The target is the transcriptional regulator HTH-type FeoC domain-containing protein from Prosthecochloris.

Target sequence: MSLVDLKDYLQKRKRVSIGDLSIHFRTSSTALEPMLEHWVRKGSVQKVAHEGCCQGTHVGCSCGGNHQEWYEWTGG

Starting nanobody, numbered sequentially along the chain: QVKLQESGGGLVQPGESLTLSCAVSVRVSSIDLLGWYRQAPGKQREMVASIASSGLEFYLDSVKGRFTVSRDNTKNTVKLQMNSLKPEDTAIYYCNARREVRGRGLAYWGQGTQVTVSS

Predicted starting complex, target first:
Amino acid sequence: MSLVDLKDYLQKRKRVSIGDLSIHFRTSSTALEPMLEHWVRKGSVQKVAHEGCCQGTHVGCSCGGNHQEWYEWTGG
Amino acid sequence: QVKLQESGGGLVQPGESLTLSCAVSVRVSSIDLLGWYRQAPGKQREMVASIASSGLEFYLDSVKGRFTVSRDNTKNTVKLQMNSLKPEDTAIYYCNARREVRGRGLAYWGQGTQVTVSS
């Protein structure tokens, strides 16, 4: 597996949590973080605040929960 | 806590091979990610190759197929086999370890070993 394979997965998913990456790659988040930081430094990926509640949507979403890190494809 | 010592760097010609070795002061099985970074003058340090405790290996695309990372749990070492070396591989190579301690990923670095590839 290459760092490009990680980048391609993020490009495909657009946005993914560190927990989901850990499950998909069957590798601890501690092991994945330096690889993700590689692409953040290159500008292809960014860390984002947890989203998924109340922005641009209707009632019924829950705002809260853990502050799990999310990674988003920014292009490039 | 974790001490890392690199060896095996040197001056070689394009197309030649080198093997880097890194001695690790703790059981390599206790480390989440072991691997190699490099830094050329005036450039940012970049990950070259790593192996996770799961056995998953990661390679920078420009070295994939030429470099191989491996670990030896008996000797507590991680190695980087570098084949078909090119001038752009010239850099200081650093051994790196990451281990989760109480929910934090801690990083440990060696002092580096110079690899120079020139005609």
């Amino acid at each position: 597996m290459s760092l490009v394979d990680l980048k391609d997965y993020l490009q495909k998913r657009k946005r993914v949590s560190i927990g989901d990456l850990s499950i998909h790659f069957r590798t601890s988040s501690t092991a994945l973080e330096p690889m993700l930081e590689h692409w953040v430094r290159k500008g292809s990926v960014q860390k984002v605040a947890h989203e998924g509640c109340c922005q641009g949507t209707h009632v019924g979403c829950s705002c809260g929960g853990n502050h799990q890190e999310w990674y988003e494809w920014t292009g490039g | 806590q974790v001490k890392l010592q690199e060896s095996g760097g040197g001056l070689v010609q394009p197309g030649e091979s080198l093997t880097l070795s890194c001695a690790v002061s703790v059981r390599v099985s206790s480390i989440d990610l072991l691997g190699w970074y490099r830094q050329a003058p005036g450039k940012q340090r970049e990950m070259v190759a790593s192996i996770a405790s799961s056995g998953l290996e990661f390679y920078l695309d420009s070295v994939k197929g030429r470099f191989t990372v491996s670990r030896d749990n008996t000797k507590n070492t991680v190695k980087l086999q570098m084949n078909s070396l090119k001038p752009e591989d010239t850099a200081i190579y650093y051994c790196n370890a990451r281990r989760e301690v109480r929910g934090r990923g801690l990083a440990y670095w060696g002092q580096g070993t110079q690899v120079t590839v020139s005609s």

Every structure and effect described here comes from a computed prediction, not from a measurement.

## Variant 1: S54D+V101I

The first variant tries S54D+V101I, and predicted binding to the target drops sharply from that of the starting design. Binder S54, in CDR2, hydrogen bonds to target T27, while V101, in the binder's CDR3, has no stable contact. After the edits, the model cannot place the binder reliably. A charged aspartate may be a poor substitute for the small, neutral hydroxyl beside T27, though the two edits are not separated. The starting design remains the running best.

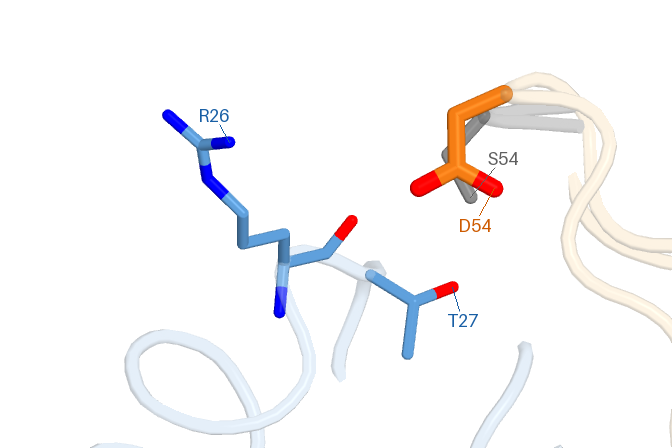
S54D beside target R26 and T27, with the old side chain gray, the new one orange and target residues blue. Here and below, any dashes link polar atoms that lie close in one sampled model; the text goes by what most predictions agree on, which may be fewer bonds.

## Variant 2: R98E+G105K

The R98E+G105K variant is predicted to bind far less strongly than the running best. Binder R98, in CDR3, forms a salt bridge with target E33, hydrogen bonds to the backbone of T30 and rests against P34. Binder G105 only grazes T30. The variant has no dependable pose, but a plausible inference is that glutamate at 98 turns attraction to E33 into repulsion. Neither edit is kept.

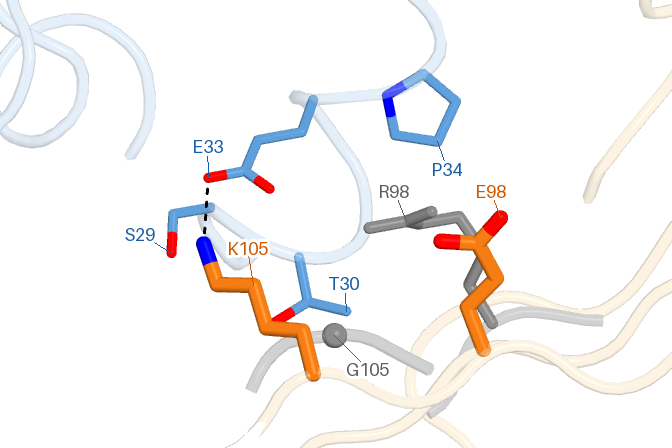
R98E+G105K with target S29, T30, E33 and P34.

## Variant 3: A52G+F58W

With A52G+F58W, the binder's modelled hold on the target loosens greatly. In CDR2, binder A52 lightly brushes target T27 and A31, and binder F58 lies against target M1 and M35. Methionines make good nonpolar partners for a phenyl ring. Tryptophan may be too large for that space, or glycine may make the loop too flexible, but the variant's placement is too uncertain to tell. Both edits are dropped.

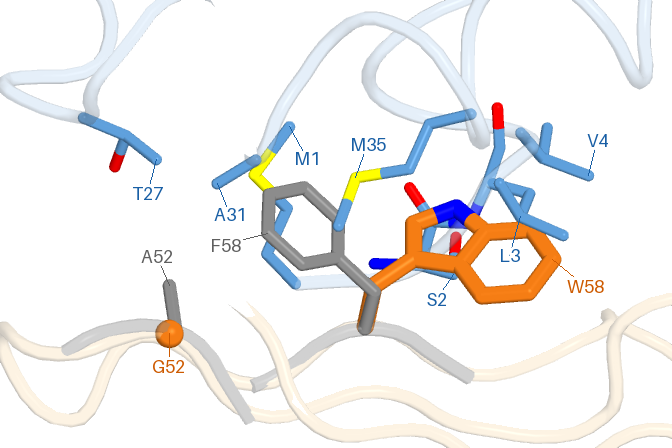
A52G+F58W laid onto the earlier design's pose, near target M1, T27, A31 and M35.

## Variant 4: I31F+G105R

Next comes I31F+G105R, and binding rises, according to the model. Binder position 31 has no lasting target contact before or after. At 105, arginine reaches much farther than glycine, lying along target T30 and E33 and forming salt bridges with E33 and E69. Binder R98 loses its own bridge to E33, and binder E100 trades packing against T30 for a hydrogen bond. A positive group between two target carboxylates is the likeliest reason for the gain, although I31F could contribute indirectly. Both edits enter the running best.

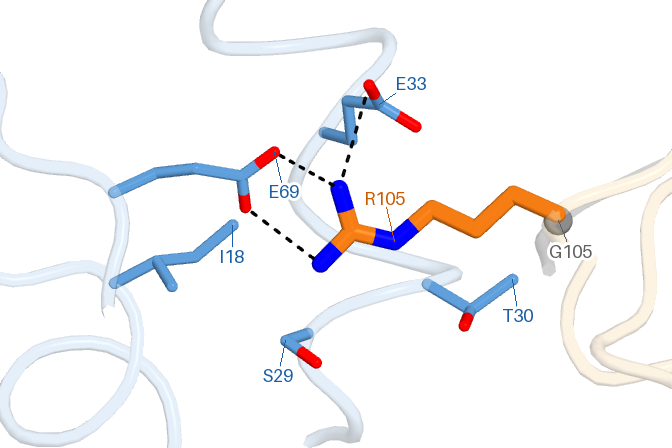
G105R with target I18, S29, T30, E33 and E69.

## Variant 5: L33I+L56A

The L33I+L56A variant is expected to bind less strongly than the running best. Binder L33, in CDR1, sits against target A31, P34 and M35, and isoleucine keeps the first two but misses M35. Alanine at binder position 56 loses leucine's contact with target M1. The hydrogen bonds from binder D32 to target S28 and from binder S54 to target T27 also disappear, while binder R98 gains a salt bridge to target E37. Leucine's reach may matter at either site, and both leucines stay.

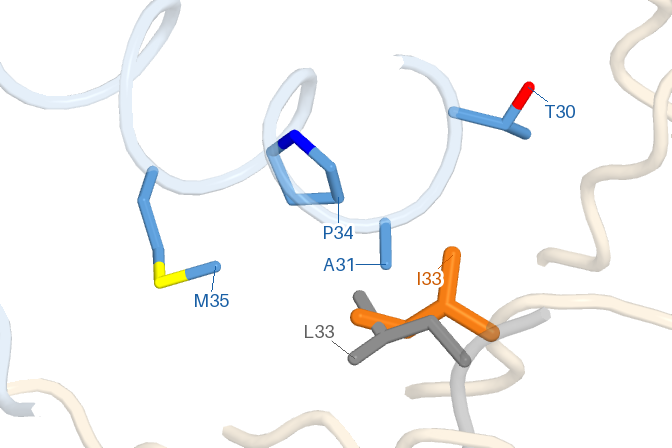
L33I with target T30, A31, P34 and M35.

## Variant 6: E100S

With E100S, the predicted hold on the target tightens. Binder E100 hydrogen bonds to target T30, whereas serine hardly reaches it. Elsewhere, binder R105 gains a hydrogen bond to target S29, and binder M47 loses contact with target P34. This single edit shows that giving up a hydrogen bond can still improve a design. Removing a negative charge near the target's acidic patch may ease repulsion or let R105 settle better. E100S is carried forward.

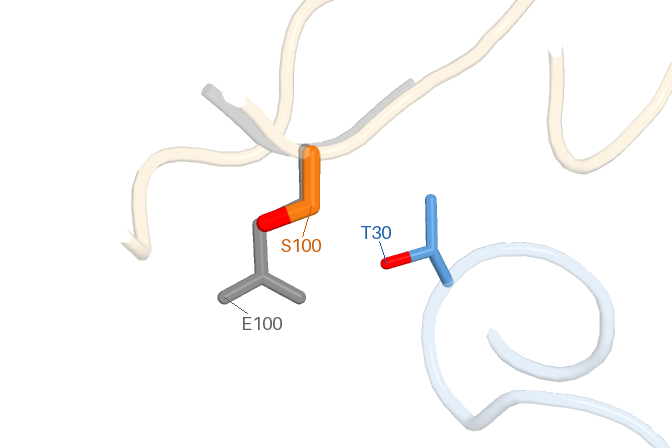
E100S beside target T30.

## Variant 7: E57M+R105Q

When E57M+R105Q is tried, computed binding falls steeply. Glutamine at binder position 105 touches target T30 and hydrogen bonds to E33, but loses arginine's salt bridges to E33 and E69 and its hydrogen bond to S29. Binder E57 shares a backbone hydrogen bond with target M1, which fades to a glancing contact with methionine in its place. A neutral amide seems a weak replacement for the positive charge, though the lost backbone pairing could matter too. The running best stands.

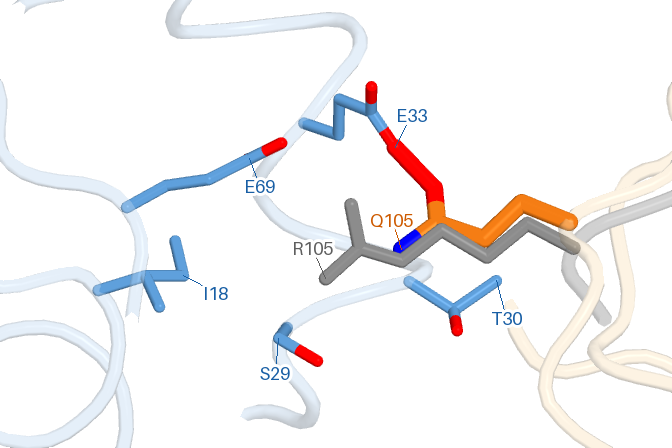
R105Q among target S29, T30, E33 and E69.

## Variant 8: Y59W+S100L

The Y59W+S100L variant binds more strongly than the running best in the prediction. Binder Y59 makes backbone hydrogen bonds with target M1 and L3. Tryptophan preserves them and adds packing against M1 and S2. Leucine at binder position 100, like serine, only skims target T30. Binder L56 gains contact with target T27, and binder K64 leaves target S2. The broader ring covering the target's N-terminus is a reasonable explanation, but its effect is not isolated. Both edits are kept.

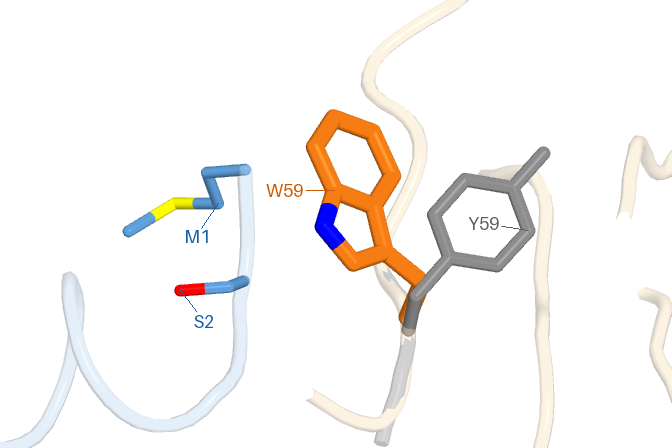
Y59W with target M1 and S2.

## Variant 9: L33R+L100R

With L33R+L100R, the binder's expected grip becomes much looser. Binder L33 nestles against target A31 and M35, while binder L100 sits at the margin, near target T30. No trustworthy arrangement emerges for the variant. Pushing a long, charged side chain onto the nonpolar helix face opposite position 33 is probably costly, although the second arginine may share the blame. Neither is retained.

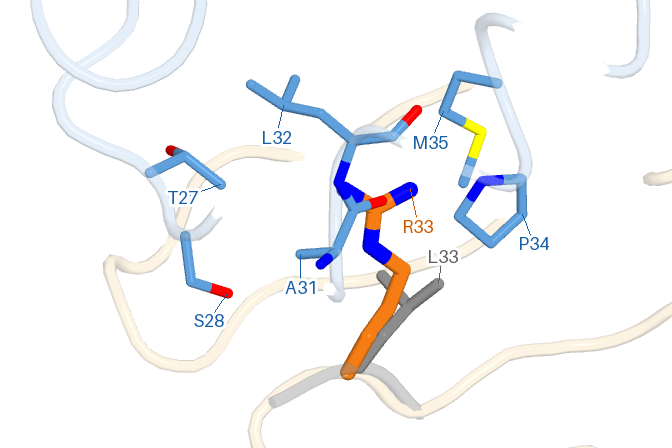
L33R laid onto the earlier design's pose, near target A31, L32, P34 and M35.

## Variant 10: D32Q

This variant tries D32Q, and modelled binding holds about steady. Binder D32, in CDR1, hydrogen bonds to target S28 and leans on T30. Glutamine keeps the T30 contact and loses the hydrogen bond. Either that bond contributes little, or removing the negative charge offsets its loss. The running best keeps aspartate.

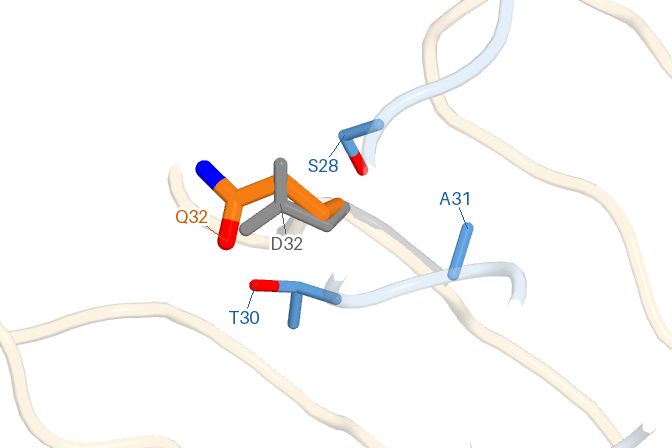
D32Q with target S28, T30 and A31.

## Variant 11: L33V+R105I

The L33V+R105I variant is predicted to bind much more weakly than the running best. The shorter valine at binder position 33 reaches target A31 but no longer M35. Isoleucine at 105 still meets target T30, but loses the contact with E33, the hydrogen bond to S29 and the salt bridge to E69. A new bridge from binder R98 to target E37 apparently cannot make up for losses at both a nonpolar and a charged patch. The edits are set aside.

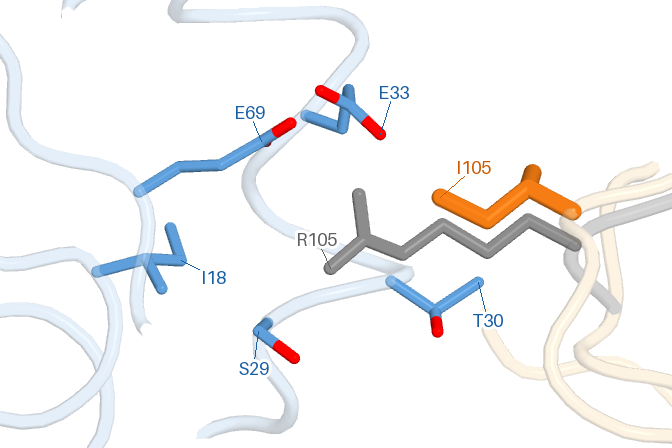
R105I near target S29, T30, E33 and E69.

## Variant 12: L33F+R105P

With L33F+R105P, the computed hold weakens drastically. The binder has no well-defined placement, so only the old contacts offer clues. Phenylalanine may crowd the spot where binder L33 fits against target A31 and M35. Proline cannot replace the bonds from binder R105 to target S29 and E69, and it may also distort CDR3. The running best is unchanged.

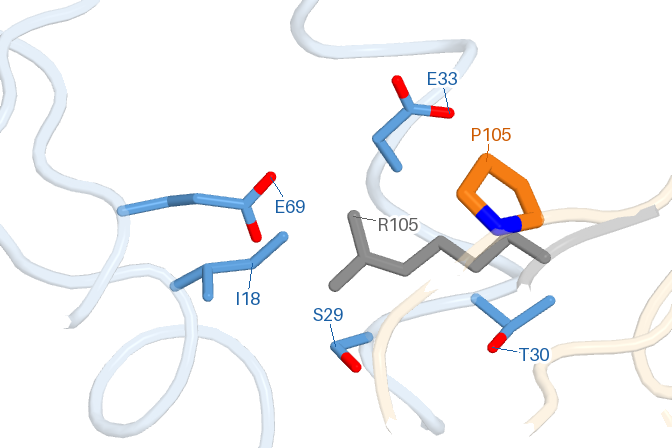
R105P laid onto the earlier design's pose, with target S29, T30, E33 and E69.

## Variant 13: S54T+R98E

On trying S54T+R98E, predicted binding drops a long way. Threonine at binder position 54 keeps the hydrogen bond to target T27 but not the close packing. Glutamate at 98 scarcely meets target P34, where arginine rested. Binder R105 exchanges target S29 and E69 for P34 and E37, and binder D32 loses its bond to target S28. Both variants containing R98E fare badly, which suggests that an acid is unwelcome near this acidic helix, though neither tests it alone. Both edits are discarded.

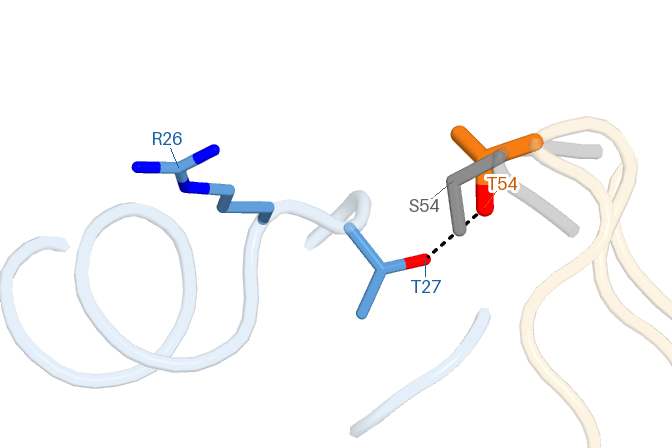
S54T beside target R26 and T27.

## Variant 14: W59Y+R105K

The W59Y+R105K variant is modelled as binding less strongly than the running best. Tyrosine at binder position 59 keeps the backbone bonds but gives up the packing against target M1 and S2. Lysine at 105 bridges to target E33, without arginine's links to S29, T30 and E69. Binder K64 regains target S2 and D5, while binder L33 and L56 lose target M35 and T27, respectively. Arginine's broad guanidinium group may join partners that lysine's single amine cannot, although the edit at 59 clouds the comparison. Neither edit is adopted.

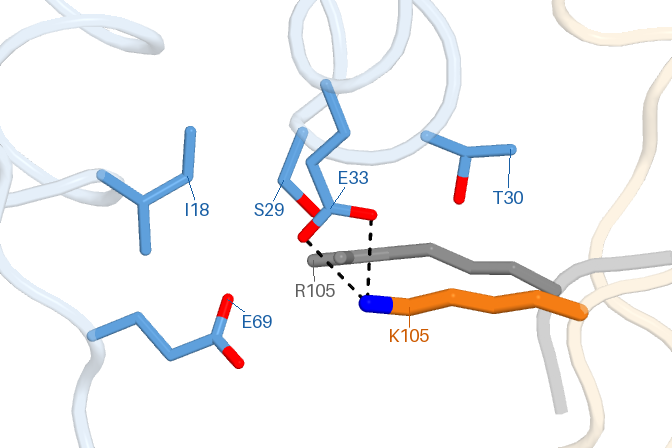
R105K with target S29, T30, E33 and E69.

## Variant 15: S54R+R105L

With S54R+R105L, the hold on the target is predicted to slacken greatly. Arginine at binder position 54 loses serine's hydrogen bond to target T27 and only brushes R26 and T27, perhaps because it is bulky and shares the charge of R26. Leucine at 105 retains only target T30, having no polar group to offer S29 or E69. Binder F58 and L100 gain contacts with target A31 and T30, respectively, but these seem poor compensation. The running best stays.

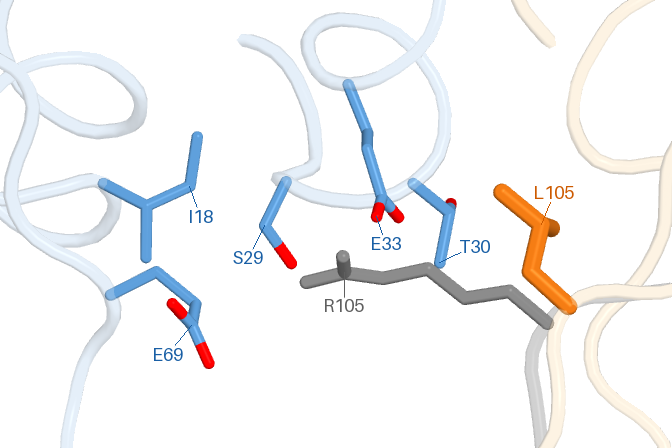
R105L among target S29, T30, E33 and E69.

## Variant 16: L56Y+F58N

Here the edits are L56Y+F58N, and binding falls sharply in the model. Binder L56 lies against target M1, F25 and T27, and binder F58 against target M1, L32 and M35, forming a largely hydrophobic cluster. The variant cannot be positioned with confidence. Small, polar asparagine probably leaves that cluster underfilled, and tyrosine may not fit where leucine does. Neither edit goes forward.

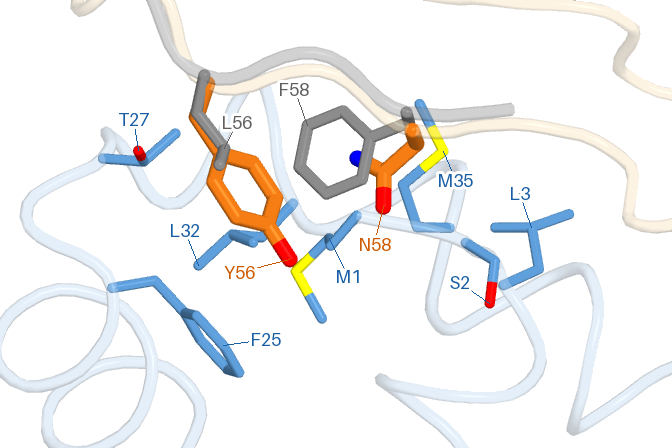
L56Y+F58N laid onto the earlier design's pose, with target M1, F25, T27, L32 and M35.

## Variant 17: A52S+W59Y

The A52S+W59Y variant is expected to bind far less strongly than the running best. Serine at binder position 52, like alanine, makes only faint contact near target T27, yet binder S54 and L56 both lose their hold on that residue. Binder position 59 loses its packing and its backbone bonds to target M1 and L3. Tyrosine supports those bonds in earlier designs, so A52S may be displacing CDR2, though that is an inference. Both edits are rejected.

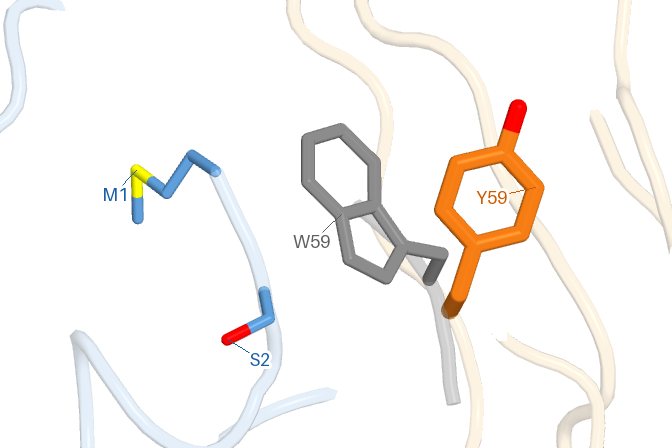
W59Y with target M1 and S2.

## The resulting design

The overall best is variant 8, which carries I31F+Y59W+E100L+G105R relative to the start. It is predicted to bind far more strongly than the starting design, and its interface is modelled with confidence.

Final sequence: QVKLQESGGGLVQPGESLTLSCAVSVRVSSFDLLGWYRQAPGKQREMVASIASSGLEFWLDSVKGRFTVSRDNTKNTVKLQMNSLKPEDTAIYYCNARRLVRGRRLAYWGQGTQVTVSS

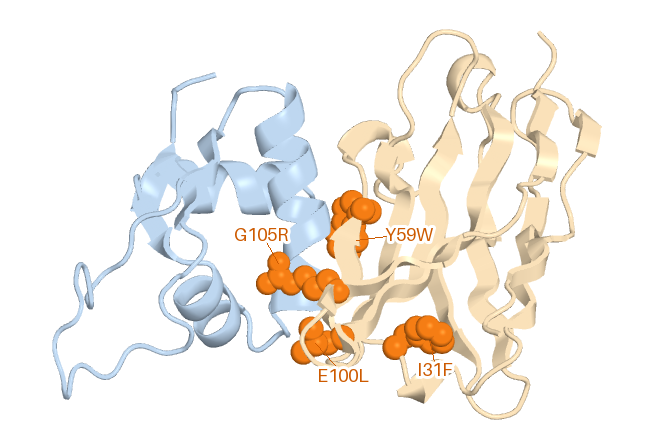
The whole final complex, with the target pale blue, the binder pale orange and side chains that differ from the start as orange spheres.

The predictions favor a binder that pairs its backbone at positions 57 and 59 with the target's N-terminus and covers the neighboring surface with fitted nonpolar side chains. That means tryptophan at 59 over target M1 and S2, leucine at 56 and phenylalanine at 58 around target M1, and leucine at 33 against target A31 and M35. Binder M47 and D61 also contact this region, but are never varied.

On the polar side, the predictions favor arginine at 105, facing target S29, E33 and E69, along with arginine at 98 beside target P34 and a small hydroxyl at 54 for target T27. Binder position 100 does best uncharged, while 32 accepts aspartate or glutamine.

Mostly on the evidence of paired edits, they disfavor an acid at binder position 98, charge at 33 or 54, any of the tested replacements for R105, and changes of size or shape at 33, 52, 56 and 58.